The target was a bacterial HTH merR-type domain-containing protein.

Target sequence: MDQKQVFTTGEVAGLLHIHQTTVIDWAKKGFVKSYRTPGGHRRIEKESLLMFLHCHKMPIPAELESRNKPAENPALLEHRRPHIIR

Starting nanobody, numbered sequentially along the chain: QVQLVESVGGLVQPGDSLRLSCAASGPNFRIDESAWFRQVPGKEREFVSHITWNGKTRYADSVEGRFTISRDSAKRTVYLQMNTLAPEDTAAYYCAAAYTDDGSRRSTGSKASWGQGTLVTVSS

The predicted pose of the binder on its target:
Amino acid sequence: MDQKQVFTTGEVAGLLHIHQTTVIDWAKKGFVKSYRTPGGHRRIEKESLLMFLHCHKMPIPAELESRNKPAENPALLEHRRPHIIR
Amino acid sequence: QVQLVESVGGLVQPGDSLRLSCAASGPNFRIDESAWFRQVPGKEREFVSHITWNGKTRYADSVEGRFTISRDSAKRTVYLQMNTLAPEDTAAYYCAAAYTDDGSRRSTGSKASWGQGTLVTVSS
């Protein structure tokens, strides 16, 4: 099941092969949407991260790809109504 | 549940302006971010413009100074004002949005939608 919707800054750094401090900086500057847990750890929202990666022409790791890629099959976008449970 | 519909593009001449719109419809949502991309057939989709969740705007170098992204939260619409169009701007233009579904009892985070695209042709 690879429908994870939030990632830690360490997980993002690992997936993109960059330093965690870079991911933290993106979040602090508001380039990607994030929130903090009660323990103080930051969670990066998947769809905002994907938007950022698309907007900067960065490679999208397979772990972050949705089941259907954006804009490569317009007919599938009509069926991409999210069914978020919980 | 959020559907994005781009305005009809068009055929224009070099130097013309054109404004694209992308309207989001559906119940109980908030648009967090919007972006525009374009694609020339046979080439990779390229970034055009982005407006972030906190209102920052960014543009591809090839359009900066000519294109402007804006949004109207009351109409749930994002716009791309394209000035000084050149044949190199000919492409299919796509809008994208990341949004939060505020009205669902089971809403659990951000979601995304992409438009179907609209063709802009700048004659040579």

All structures and binding effects here were computed, not measured, and may be mistaken.

I'd call the first trial, Asp32→Glu/Arg106→Ser/Ser110→Tyr, a loser for predicted binding. In the parent, CDR1 Asp32 formed a salt bridge with target Lys33, CDR3 Ser110 lay against target Glu47, and Arg106 had no consistent partner. The variant could not be placed reliably, leaving the cause unclear.

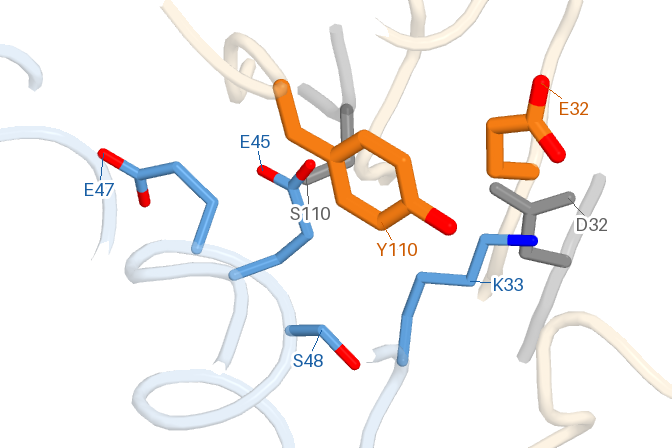
Ser110→Tyr and Asp32→Glu, with old side chains gray, new ones orange, and target Lys33, Glu45, Glu47 and Ser48 blue. Dashes in these pictures mark polar contacts in a single prediction; the text goes by what most predictions agree on, which may be fewer bonds.

Introducing Arg58→Ser/Ser110→Gly lowered predicted binding. CDR2 Arg58 had hydrogen-bonded to target His56 and the Cys55 backbone, which the shorter serine apparently could not reach. Gly110 only grazed the target, and binder Trp53 lost its hold on target Gly30.

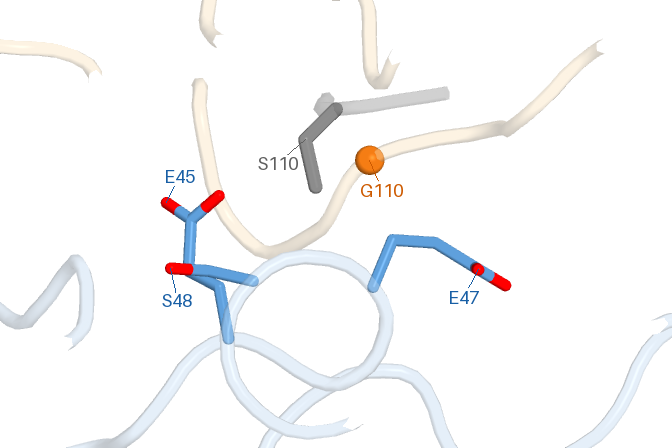
Ser110→Gly beside target Glu45, Glu47 and Ser48.

With Asn54→Ser/Ala98→Asp/Ser107→Gly, the target was predicted to be held far more weakly. Binder Asn54 had hydrogen-bonded to the target's Lys29 backbone, Ala98 had brushed target Met51, and Ser107 had no stable contact. No dependable pose emerged, but a carboxylate beside nonpolar methionine was plausibly costly.

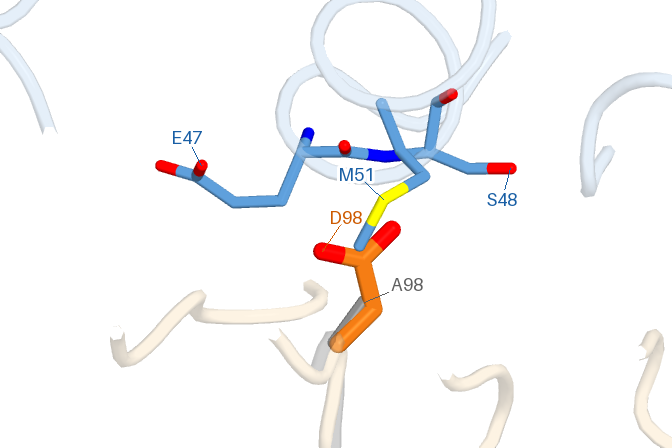
Ala98→Asp overlaid on the parent's pose, with target Glu47, Ser48 and Met51.

Arg58→Thr/Ala112→Lys counted as a loser for modelled binding. It removed the hydrogen-bonding arginine and put a long cation where CDR3 Ala112 had touched target Glu47. A salt bridge was conceivable, but the complex was too uncertain to show one.

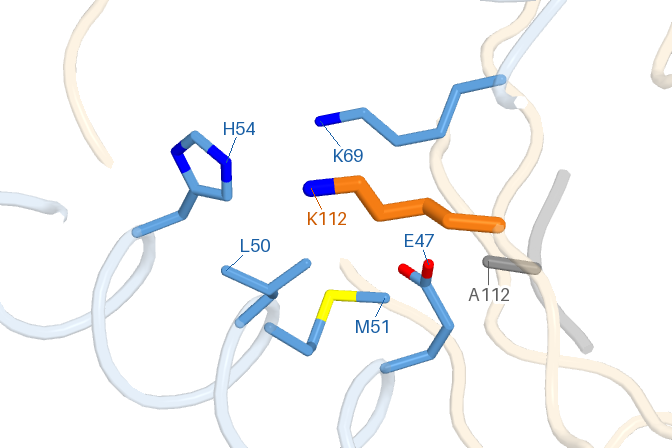
Ala112→Lys near target Glu47, Leu50, Met51 and His54.

Introducing Asp32→Asn/Glu33→His sharply lowered predicted binding. Binder Asp32 had paired with target Lys33, and Glu33 had hydrogen-bonded to target Ser48. Losing both acids probably undermined this polar patch, though there was no trustworthy pose to confirm it.

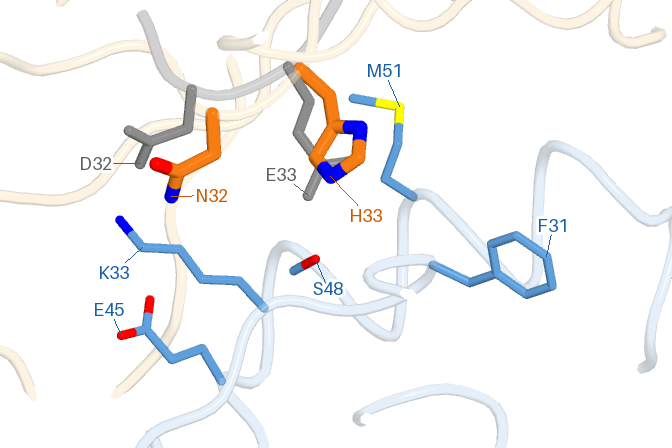
Glu33→His and Asp32→Asn overlaid on the parent's pose, with target Lys33, Ser48 and Met51.

Had Ala35→Met/Thr52→Ser been adopted, the predicted hold would have been far weaker. Binder Ala35 had nestled against target Met51, while Thr52 skimmed target Gly30. The variant's placement was uncertain; I suspected that methionine overfilled the space around position 35.

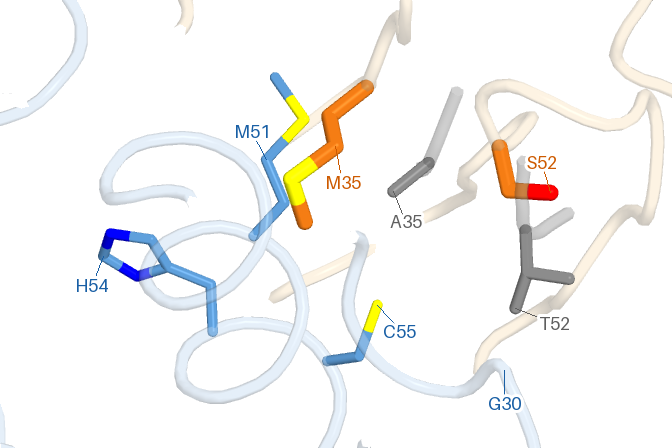
Ala35→Met and Thr52→Ser with target Gly30, Met51, His54 and Cys55.

I'd call Glu33→Asn/Trp53→Glu/Arg58→Gly a heavy loser for predicted binding. The original side chains had hydrogen-bonded to target Ser48, the Gly30 backbone and His56, respectively, and the tryptophan also rested against target Lys33. With so much changed and no credible pose, the effects could not be separated.

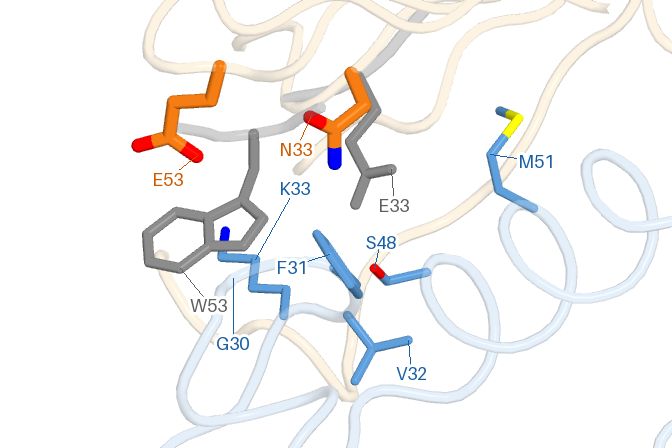
Glu33→Asn and Trp53→Glu overlaid on the parent's pose, with target Gly30, Lys33 and Ser48.

Introducing Thr108→His/Ala112→Leu raised predicted binding. Where Ala112 had touched target Glu47, leucine reached target Met51 and His54, suggesting a better hydrophobic fit. Neither residue at 108 made a lasting contact. The nanobody shifted, gaining a salt bridge from framework Glu44 to target Lys57 while its Trp53 let go of target Gly30. This variant became the parent.

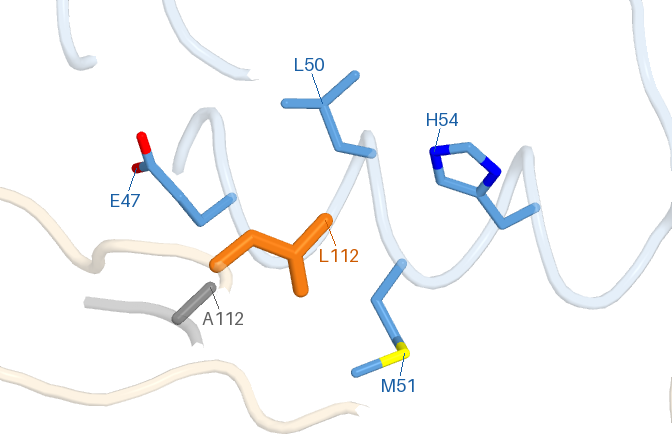
Ala112→Leu with target Glu47, Leu50, Met51 and His54.

With Glu33→Thr/Ser34→Trp/Ser110→Lys, the modelled grip was far weaker. The trial removed the glutamate bonded to target Ser48 and put bulky residues where serines had bordered target Met51 and Glu47. Crowding seemed possible, but no binding mode was convincing.

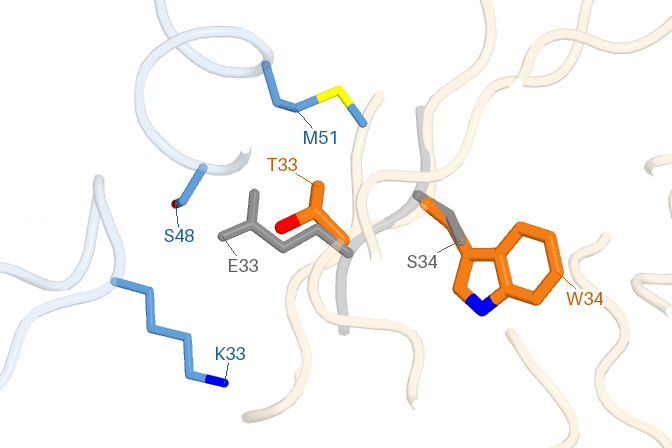
Glu33→Thr and Ser34→Trp overlaid on the parent's pose, with target Lys33, Ser48 and Met51.

Asp32→Glu/Thr57→Leu was a loser for computed binding. Glu32 kept the salt bridge to target Lys33 and added packing against it, while position 57 stayed unengaged. Binder Trp53 even gained hydrogen bonds to the target backbone at Gly30 and Val32. These contacts did not explain the decline.

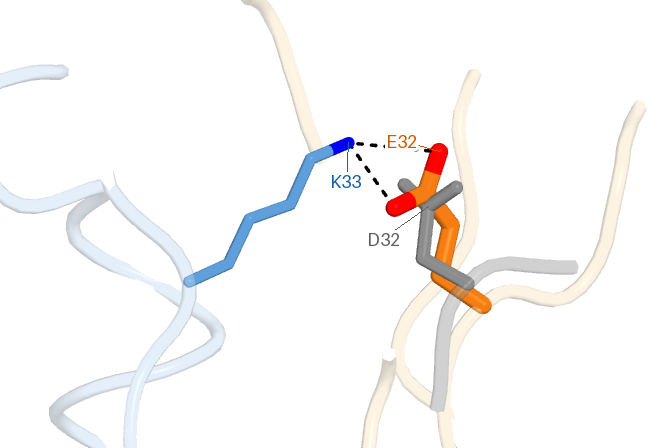
Asp32→Glu beside target Lys33.

Introducing His50→Met/Gly109→Leu/Ser110→His greatly lowered predicted binding. Binder His50 had covered target Met51 and Cys55, while Gly109 and Ser110 lay by target Gln5 and Glu47. Larger side chains may not have fitted this stretch of CDR3, though the variant gave no reliable structure.

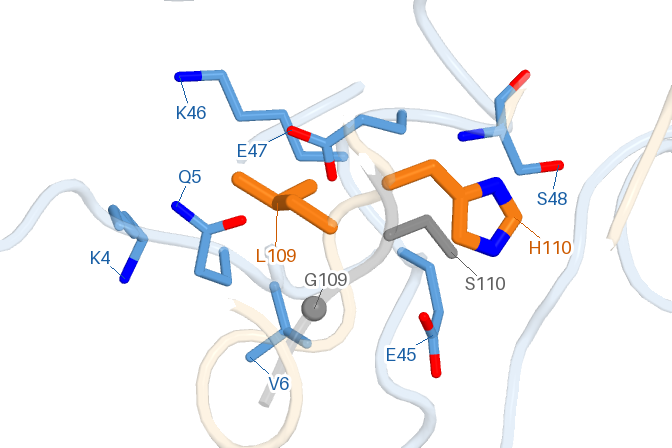
Ser110→His and Gly109→Leu overlaid on the parent's pose, with target Gln5, Val6, Glu45 and Glu47.

With Arg58→Ile/Ala98→Val/Asp101→Leu, the target was predicted to be held more tightly. Position 58 traded a hydrogen bond to target His56 for packing against target Phe31. Val98 kept alanine's contact with target Glu47 and added Met51; position 101 had no regular partner before or after. The pose moved, and binder Glu44 lost its packing against target Lys57. Added nonpolar contact probably helped, with isoleucine offering more than the earlier serine, threonine or glycine at 58. All three mutations were carried forward.

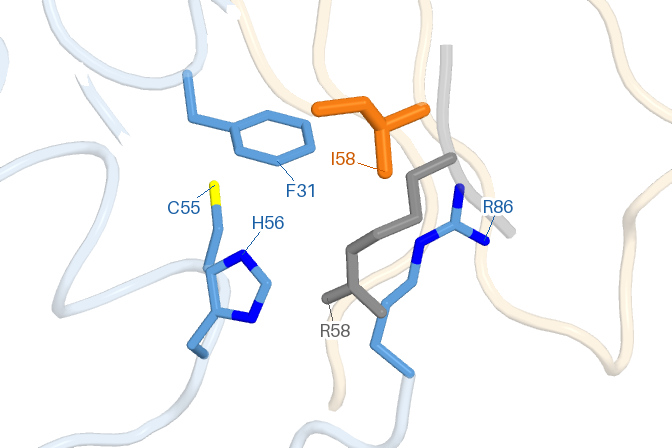
Arg58→Ile with target Phe31, Cys55 and His56.

I'd call Lys56→Leu/Ser107→Gly a winner for predicted binding. Leu56 met target Phe31 as lysine had, but without a charge. Gly107 gave up serine's packing against target Glu45, and the binder's Gly109 backbone gained a hydrogen bond to target Gln5, perhaps through added loop flexibility. Ser107→Gly had also appeared in a losing trial, so its own value was uncertain. Both mutations joined the parent.

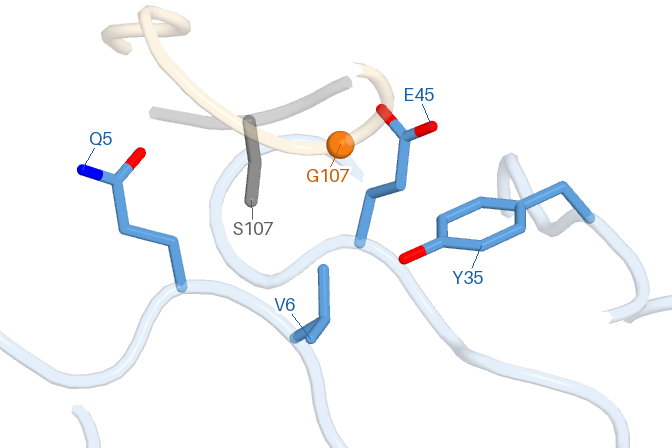
Ser107→Gly with target Gln5, Val6, Tyr35 and Glu45.

Introducing Gly109→Arg/Leu112→Ser lowered modelled binding. Arg109 lost the backbone hydrogen bond to target Gln5, and binder His108 left target Val6. Ser112 hydrogen-bonded to target Glu47 but lacked leucine's contact with target Leu50 and Met51, consistent with that patch preferring a hydrophobic partner.

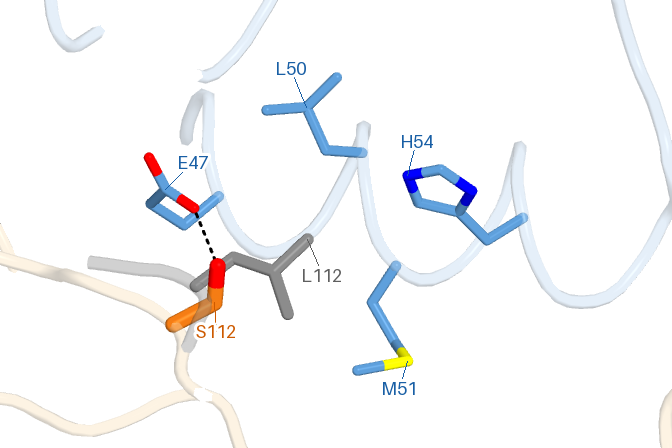
Leu112→Ser with target Glu47, Leu50, Met51 and His54.

Had Ala35→Gln/Leu56→Gln been adopted, the expected hold would have been far weaker. Gln35 reached target Met51 and Cys55, but the nanobody moved, and framework Phe37 and Phe47 lost target His54 and Cys55, respectively. Gln56 no longer lay against target Phe31. Polar amides seemed ill suited to these largely nonpolar surfaces.

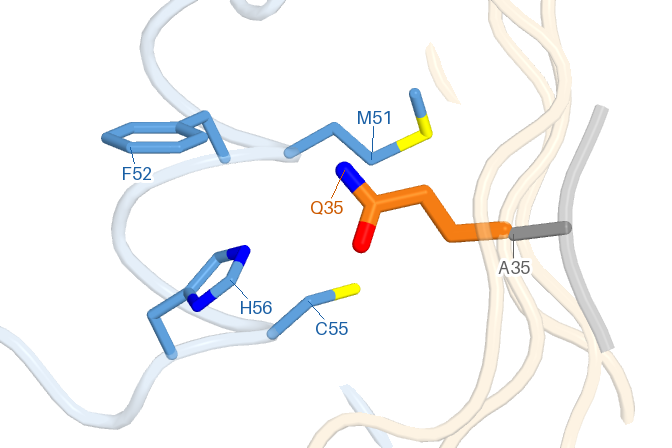
Ala35→Gln with target Met51, Phe52, Cys55 and His56.

Ala35→Leu/Leu56→Ala was a heavy loser for predicted binding. It enlarged the side chain facing target Met51 and shortened the one covering target Phe31. Either could have hurt, and no firm pose was available to distinguish them.

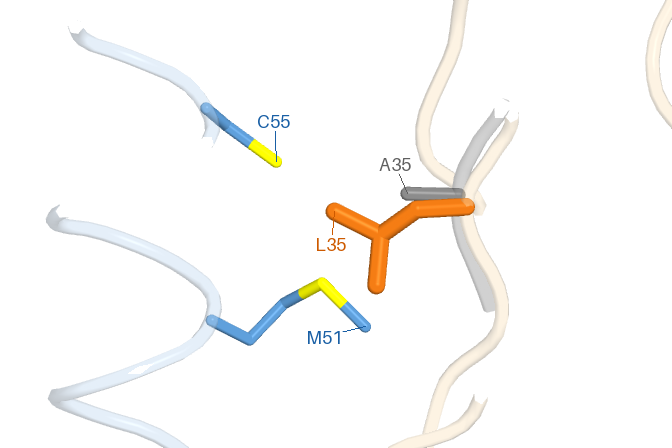
Ala35→Leu overlaid on the parent's pose, with target Met51 and Cys55.

Introducing Ala35→Leu/Lys111→Arg lowered predicted binding. Leu35 still touched target Met51, but binder His50 lost target Met51 and Cys55, and binder Glu33 lost its packing against target Ser48. Position 111 only skirted the target in either form, so bulk at 35 displacing its neighbours seemed the likelier cause.

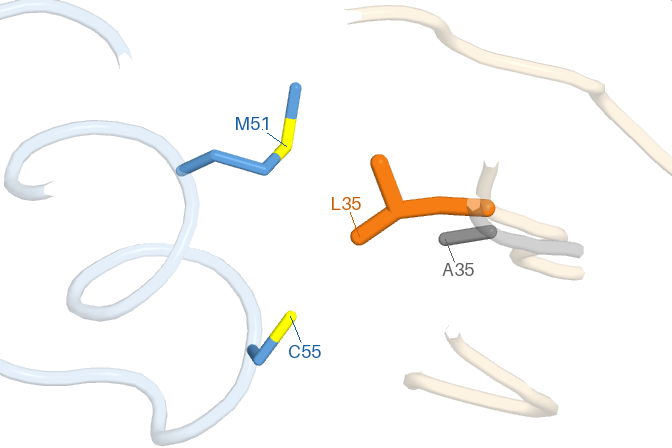
Ala35→Leu beside target Met51 and Cys55.

The best design carried Lys56→Leu/Arg58→Ile/Ala98→Val/Asp101→Leu/Ser107→Gly/Thr108→His/Ala112→Leu. It was predicted to bind far better than the starting nanobody, through a confidently modelled interface.

Final sequence: QVQLVESVGGLVQPGDSLRLSCAASGPNFRIDESAWFRQVPGKEREFVSHITWNGLTIYADSVEGRFTISRDSAKRTVYLQMNTLAPEDTAAYYCAAVYTLDGSRRGHGSKLSWGQGTLVTVSS

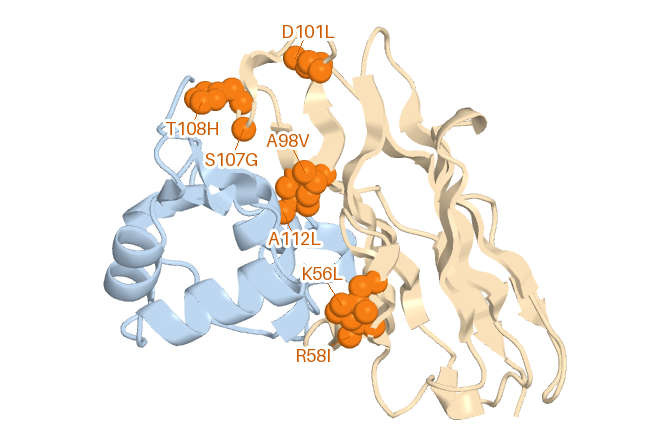
The whole final complex, with the target pale blue, the binder pale orange and side chains that differ from the start as orange spheres.

Overall, the predictions favored hydrophobic coverage of the target helix bearing Leu50, Met51, His54 and Cys55. Binder Val98 and Leu112 supplied aliphatic surface there, alongside a small Ala35 and the rings of Phe37, Phe47, His50 and Trp114. Binder Leu56 and Ile58 covered target Phe31. Around this core, the favored design had polar links from binder Asp32, Glu33 and Glu44 to target Lys33, Ser48 and Lys57, respectively, from binder Trp53 to the target's Gly30 backbone, and from the binder's Gly109 backbone to target Gln5.

The predictions disfavored variants that enlarged binder Ala35 or Gly109, replaced Asp32, Glu33 or Ser110, shortened Leu56 or made it polar, or put polar or charged side chains at 98 or 112. Because every trial combined mutations, these preferences at individual positions remained inferences.